The starting design is a nanobody that sits against loops and a short helical stretch of kynurenine formamidase (BNA7) from Scheffersomyces stipitis. None of these binders has been made or assayed, so structures and outcomes alike are predictions.

Target sequence: MSEKIVFYGKEQLQRIRIFNYSESNDKTLIVLHGGGWRDPRNSYNDFEDMANYILEEKKATNINIIGIDYRLSPFIKHPVHLIDVLTAFRYILENYKTGQLSIVGHSVGATLLLEILNYVEIIQTGLEQLETSEPSIEELQTLFDFISKNLTFKTMYFLDGIYDVRALLEEYPSYDFFVKSAFVSTVAIEEASQLSWKQHNEAFKIAVDKYEILHSLEDELLSLNQPKLFAKYLQDRKIECSFRTGNWGEHEQVYRSQAVSEHVLQNM

Starting nanobody: EVQLVESGGGLVQPGGSLRLSCAASGFTFSDYYMSWVRQAPGKGLEWVAVISSDGSRTDYVDSVKGRFTISRDNAKKSLYLQMNSLRAEDTAVYYCARYGSWMTPSWFDSRGQGTLVTVSS

Numbering is sequential along each chain and follows no antibody scheme. The binder's CDR3 puts Trp102 into a pocket lined by the target's Gly35, Gly36, Arg38, Asp39, Phe178, Leu221 and His251, while binder residues 99 to 102 hydrogen-bond along the target loop from Arg38 to Arg41. The binder's Tyr32 and Asp109 also meet Arg41, and its Tyr33 and CDR2 gather around target Phe75.

Trial 1 makes Arg57Lys + Pro105Arg. In CDR2, Arg57 forms a salt bridge with target Glu11 and rests on Phe75, close to the like charge of Arg71. In CDR3, Pro105 only grazes target Phe177. The predicted stability of the complex is about the same, so the starting design stays. Lys57 keeps Glu11 and Phe75 without the close approach to Arg71, and Arg105 reaches target Ser174. The binder's Met103 leaves target Tyr175 and Phe178, which may offset those gains.

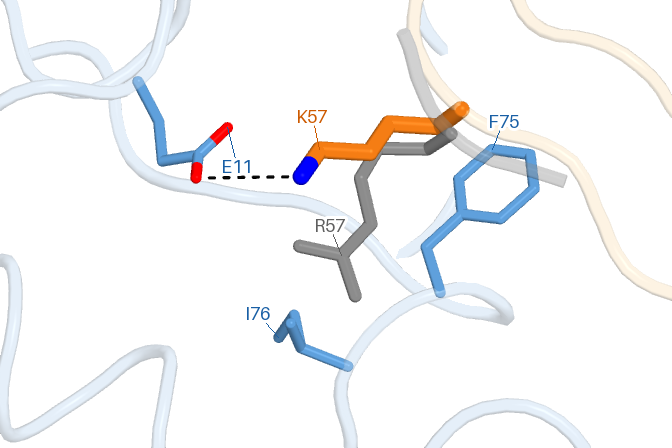
Arg57Lys is shown near target Glu11, Phe75 and Ile76, with the old side chain gray, the new one orange and target residues blue. The close-ups each come from a single predicted structure, whose polar contacts are dashed; the discussion ignores those that don't recur across predictions.

Trial 2 tries Tyr32Gln + Ser106Val. Tyr32 in CDR1 lies against target Arg41, and Ser106 in CDR3 brushes target Arg38 and Phe177. The pair is predicted to destabilize the complex and is dropped. Gln32 hydrogen-bonds to Arg41, while Val106 hardly touches the target. An exposed hydrogen bond may be worth less than a ring lying against arginine, though the valine could share the blame.

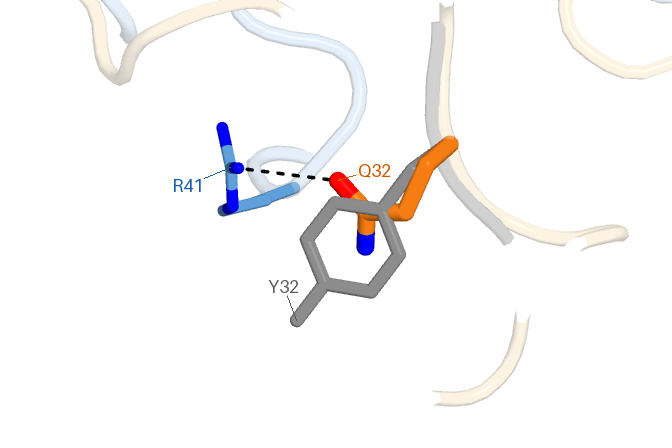
Tyr32Gln is shown beside target Arg41.

Trial 3 combines Asp31Glu + Thr104Asp + Pro105Lys. Asp31 in CDR1 has no steady partner, Thr104 makes a backbone hydrogen bond with target Arg38, and Pro105 sits at the rim of the interface. Predicted stability is essentially unchanged, and nothing carries forward. Lys105 and Trp102 gain contact with target Tyr175, but Asp104 loses the backbone bond and Trp102 loses packing with Arg38 and Asp39. The gains and losses plausibly cancel.

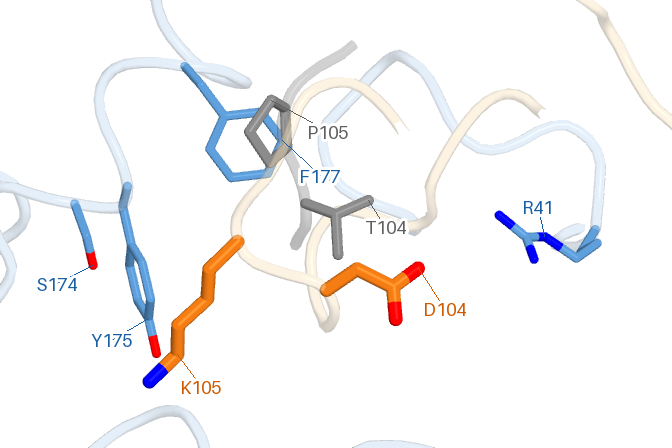
Pro105Lys and Thr104Asp are shown near target Arg41, Ser174, Tyr175 and Phe177, with the old binder laid onto the new pose.

Trial 4 changes CDR3 with Trp102Leu + Met103Trp + Ser106Asp. Trp102 fills the pocket and hydrogen-bonds to target Glu252, Met103 lies on target Tyr175, Phe178 and Leu221, and Ser106 is peripheral. The set is predicted to destabilize the complex greatly and is discarded. No reliable pose emerges. Leucine has neither the broad ring nor the side-chain hydrogen-bond donor of tryptophan, a likely cost, although extra bulk at 103 or charge at 106 could also matter.

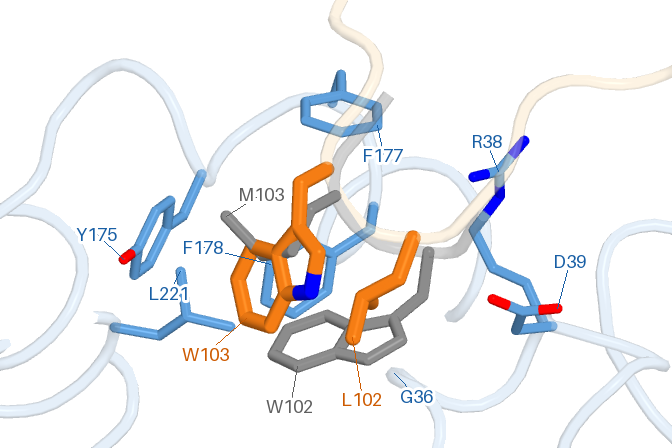
Trp102Leu and Met103Trp are shown among target Gly36, Arg38, Asp39, Tyr175, Phe178 and Leu221.

Trial 5 makes Asp31Glu + Ser52Asn + Pro105Tyr. Of the old residues, only Ser52 in CDR2 has a firm contact, with target Phe75. Together the replacements are predicted to stabilize the complex, giving a new best design so far. Asn52 stays on Phe75, and neither Glu31 nor Tyr105 finds a steady partner. New hydrogen bonds join binder Tyr99 to the backbone of target Arg38 and binder Ser101 to target Asp39, so the benefit may come indirectly from how CDR3 settles.

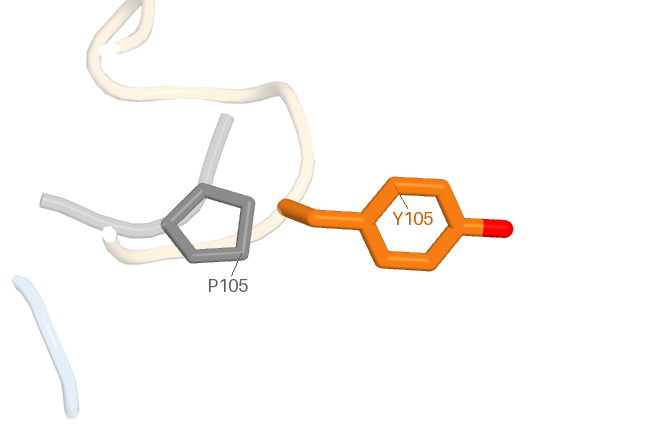
Pro105Tyr is shown with the old binder laid onto the new pose and no target residue close enough to draw.

Trial 6 tries Tyr33Gln + Trp102His. Tyr33 spans target Pro40 and Phe75, and Trp102 occupies the pocket. A large destabilization is predicted, with no dependable pose, and both replacements are dropped. Each puts a smaller, more polar side chain where a large ring was, probably giving up nonpolar packing.

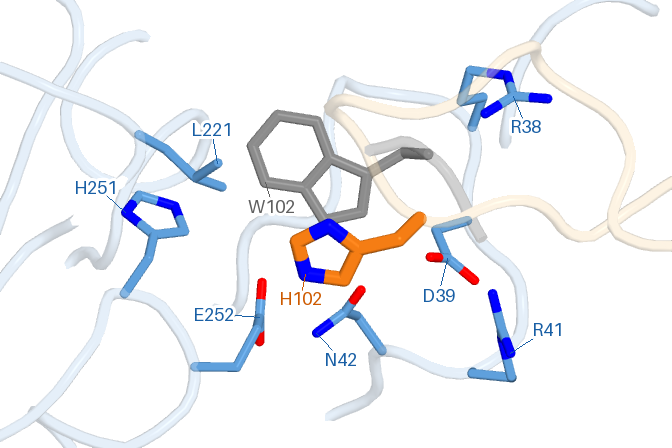
Trp102His is shown among target Arg38, Asp39, Leu221, His251 and Glu252.

Trial 7 makes Tyr32Phe + Tyr33Leu, changing the CDR1 rings that cover target Arg41, Pro40 and Phe75. This is predicted to destabilize the complex severely and is not kept. The binder cannot be placed with confidence. Phenylalanine preserves the ring at 32, whereas leucine removes it at 33, making Leu33 the likelier cause. That agrees with trial 6, though neither trial changes Tyr33 alone.

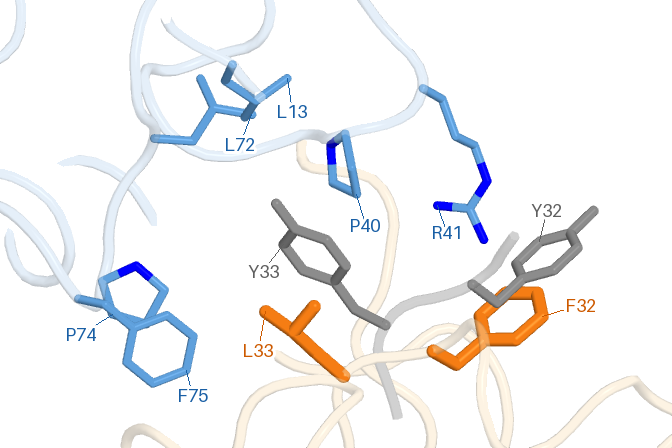
Tyr33Leu and Tyr32Phe are shown near target Pro40, Arg41, Pro74 and Phe75.

Trial 8 makes Arg57Lys + Tyr105Arg. Arg57 still pairs with target Glu11 near Arg71, and Tyr105 has no steady contact. The pair is predicted to stabilize the complex slightly and is carried forward. Lys57 keeps the salt bridge and avoids Arg71. Arg105 hydrogen-bonds to target Tyr175 and lies against it and Phe177, as suits a flat cation beside aromatic rings, while binder Met103 again leaves Tyr175 and Phe178. The same two residues made no difference in trial 1, so their value seems small and dependent on context.

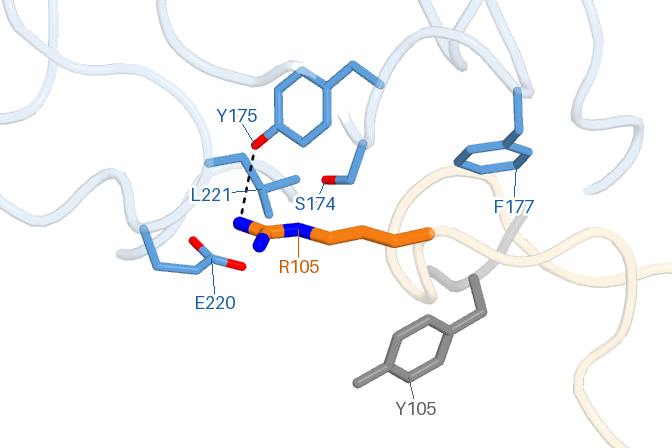
Tyr105Arg is shown near target Ser174, Tyr175 and Phe177, with the old binder laid onto the new pose.

Trial 9 combines Asp54Gln + Thr58Val + Asp109Tyr. In CDR2, Asp54 and Thr58 skim target Gln12 and Phe75 respectively, while Asp109 in CDR3 forms a salt bridge with target Arg41. The complex is predicted to be strongly destabilized, and the set is dropped. The CDR2 contacts stay marginal, and Tyr109 packs against Arg41 and hydrogen-bonds to it. Losing the countercharge to Arg41 is the most plausible cost, one that new contacts elsewhere apparently do not repay.

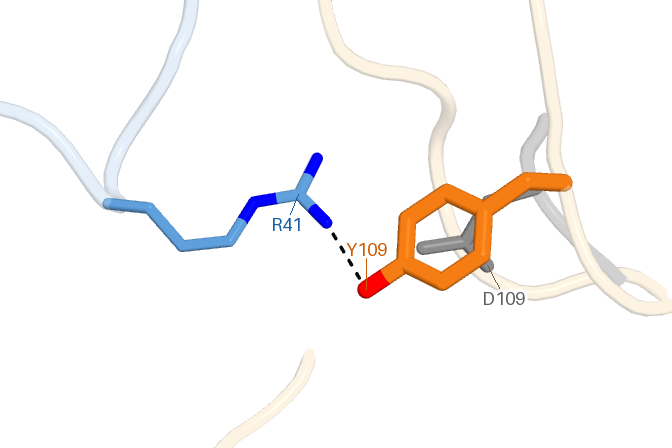
Asp109Tyr is shown beside target Arg41.

Trial 10 makes Ser101Asp + Met103Lys + Thr104Glu. Ser101 hydrogen-bonds to target Asp39, Met103 touches target Leu221 and Glu252, and Thr104 now has no steady partner. These replacements are predicted to destabilize the complex greatly and are discarded. There is no trustworthy pose to inspect, but Asp101 would put a negative charge next to Asp39, probably turning a hydrogen bond into repulsion.

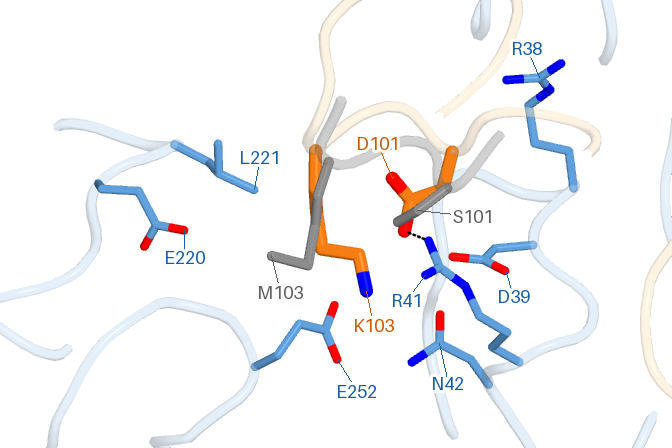
Met103Lys and Ser101Asp are shown near target Asp39, Arg41, Glu220, Leu221 and Glu252.

Trial 11 tries Met103Lys + Thr104Glu + Ser110Tyr. Met103 has the contacts just described, and the other two CDR3 residues have no lasting ones. The combination is predicted to stabilize the complex and becomes the best design so far. Lys103 stays on target Leu221, Glu104 and Tyr110 remain free, and binder Tyr99 and Trp102 lose some hydrogen bonding, so the contacts do not explain the gain. Lysine may suit the nearby target acids Glu220 and Glu252. The contrast with trial 10 points toward Asp101 as the problem there, although Tyr110 also differs.

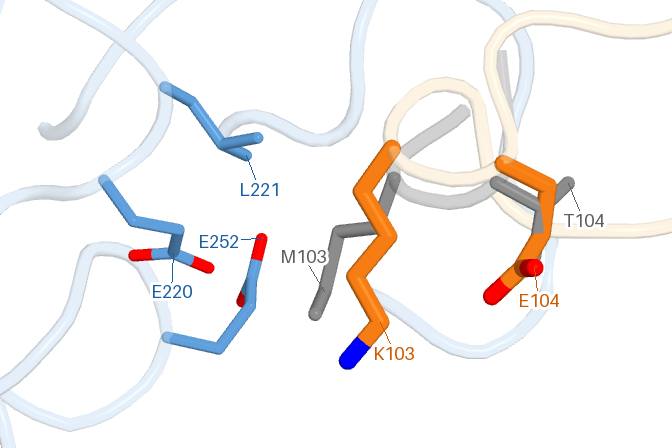
Met103Lys and Thr104Glu are shown near target Glu220, Leu221 and Glu252.

Trial 12 makes Tyr32Trp + Asp54Lys + Asp59Met + Lys103Gln. In that order, the old residues touch target Arg41, Gln12 (faintly), Phe75 and Leu221. The prediction is a large destabilization, so the best design so far stands. Each new residue packs against the same partner, and Gln103 adds a hydrogen bond to target Glu252. However, binder Arg105 and Trp107 lose their packing on target Tyr175 and Phe177. A looser hold on that helix may contribute, but no single replacement can be blamed.

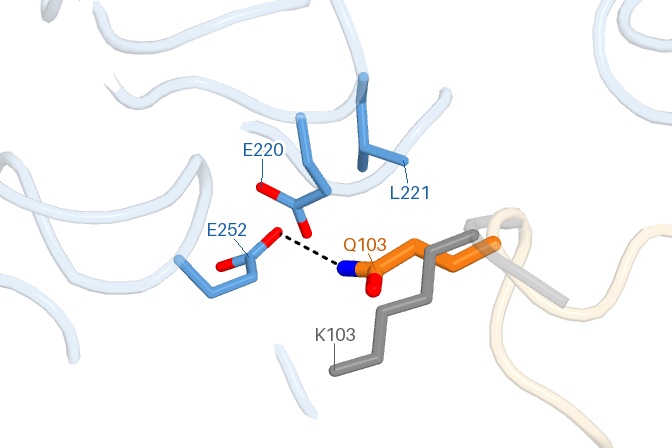
Lys103Gln is shown near target Glu220, Leu221 and Glu252.

Trial 13 combines Lys57Arg + Arg98Lys + Tyr110Ser. Lys57 contacts target Glu11 and Phe75, Arg98 at the base of CDR3 lies near the like charge of target Arg41, and Tyr110 has no steady partner. The set is predicted to destabilize the complex sharply, leaves the pose uncertain and is dropped. Earlier designs dock with Arg57 and Ser110, which casts suspicion on Lys98, perhaps through loop shape. Yet this design, like that of trial 10, has Lys103 and Glu104 without Tyr110, so a supporting role for the tyrosine is also possible.

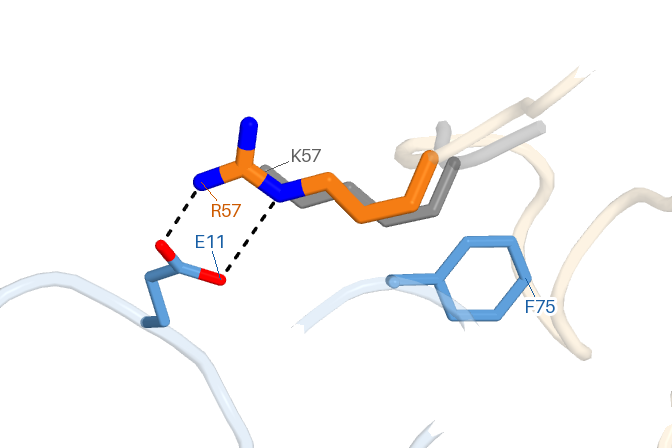
Lys57Arg is shown beside target Glu11 and Phe75.

Trial 14 makes Ser30Asp + Ser53Gln + Ser56Glu + Ser106Thr across all three CDRs. Only Ser106 reaches the target, brushing Arg38 and Phe177. The replacements are predicted to stabilize the complex, and all are kept. Gln53 and Thr106 lightly touch target Pro40 and Phe177, and the new acids have no steady partners. Binder Asp59 gains target Pro74, and binder Arg98 is no longer close to Arg41. A small shift in seating may be responsible.

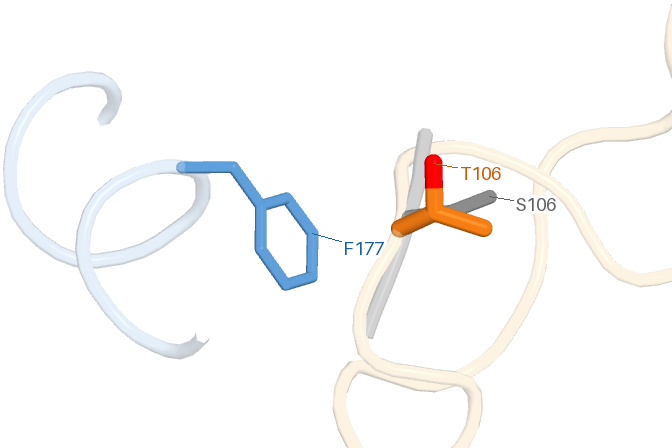
Ser106Thr is shown beside target Phe177.

Trial 15 tries Glu56Ser + Ser101Lys + Thr106Glu. Glu56 is free, Ser101 hydrogen-bonds to target Asp39, and Thr106 grazes target Phe177. The result is a predicted destabilization, and the set is not kept. Lys101 lies against Asp39 and Arg41 without that hydrogen bond or a salt bridge, while Ser56 and Glu106 remain peripheral. Taken with trial 10, this suggests that a site flanked by both charges suits a small neutral hydroxyl better than either charge.

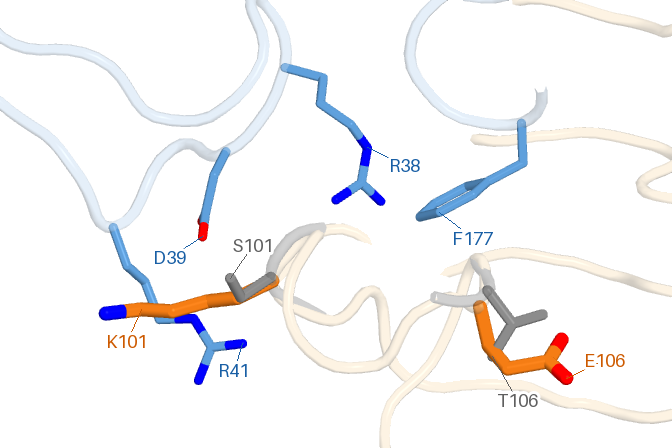
Ser101Lys and Thr106Glu are shown near target Arg38, Asp39, Arg41 and Phe177.

Trial 16 makes Thr28Asp + Ser35Thr, at CDR1 positions with no steady target contact. The pair is predicted to stabilize the complex slightly and carries forward. Neither new residue engages the target, so the contacts offer no explanation.

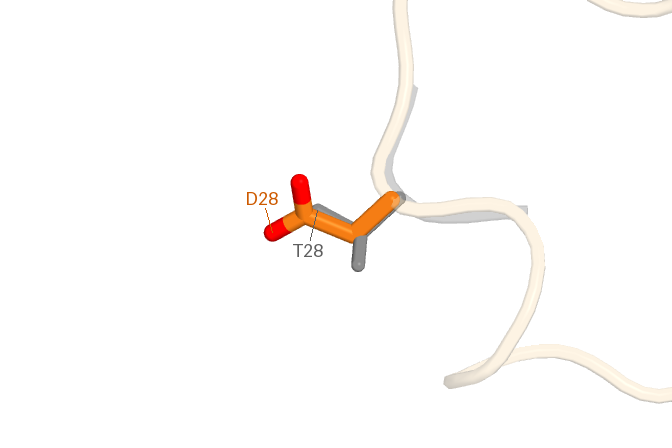
Thr28Asp is shown with no target residue close enough to draw.

Trial 17 makes Asp28Thr + Val50Thr + Asp59Glu. Asp28 is free, while Val50 and Asp59 in CDR2 both rest on target Pro74 and Phe75. A slight stabilization is predicted, and the set is kept, returning position 28 to threonine. Thr50 and Glu59 hold the same partners, and the binder's framework Trp47 now reaches Pro74. A somewhat closer fit around that loop may account for the gain.

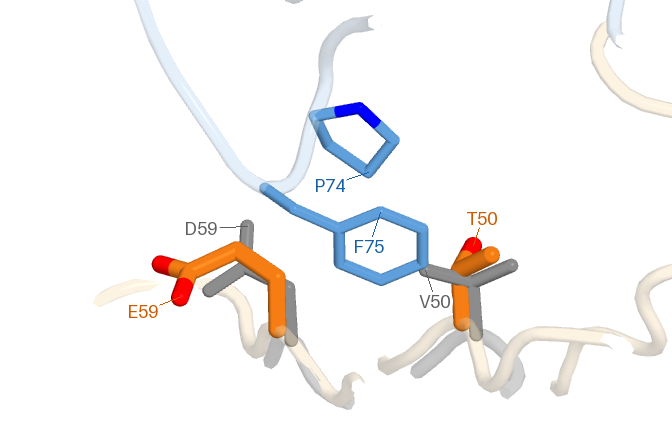
Asp59Glu and Val50Thr are shown beside target Pro74 and Phe75.

The design from trial 17 is the best overall, with a confidently modelled interface and a complex predicted to be far more stable than at the start. It carries Ser30Asp + Asp31Glu + Ser35Thr + Val50Thr + Ser52Asn + Ser53Gln + Ser56Glu + Arg57Lys + Asp59Glu + Met103Lys + Thr104Glu + Pro105Arg + Ser106Thr + Ser110Tyr.

Final nanobody: EVQLVESGGGLVQPGGSLRLSCAASGFTFDEYYMTWVRQAPGKGLEWVATINQDGEKTEYVDSVKGRFTISRDNAKKSLYLQMNSLRAEDTAVYYCARYGSWKERTWFDYRGQGTLVTVSS

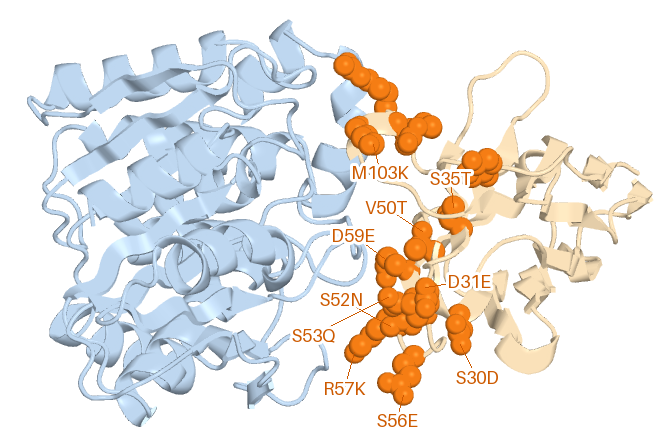
The whole final complex is shown with the target pale blue, the binder pale orange and side chains that differ from the start as orange spheres.

Against this target, the predictions favor keeping the core of the interface and adjusting its edges. The binder's core has tryptophan at 102 for the pocket, tyrosine at 99 against target Arg38 and Pro40, and a small hydrogen-bonding side chain at 101 for target Asp39. It also has tyrosine at 33 across target Pro40 and Phe75, with tyrosine at 32 and an acid at 109 for target Arg41. Around it, the favored designs place Lys57 by target Glu11, Lys103 on Leu221, Arg105 and Trp107 on the helix bearing Tyr175 and Phe177, and Trp47, Thr50, Asn52 and Glu59 over the target's Pro74 and Phe75 patch.

The predictions argue against shrinking the rings at binder positions 33 and 102, charging position 101 or removing the acid at 109, and they suggest caution with Tyr32, Arg98 and Tyr110. Every trial changes several residues at once, so these preferences are inferred from combinations, and some of the predicted gain has no visible contact behind it.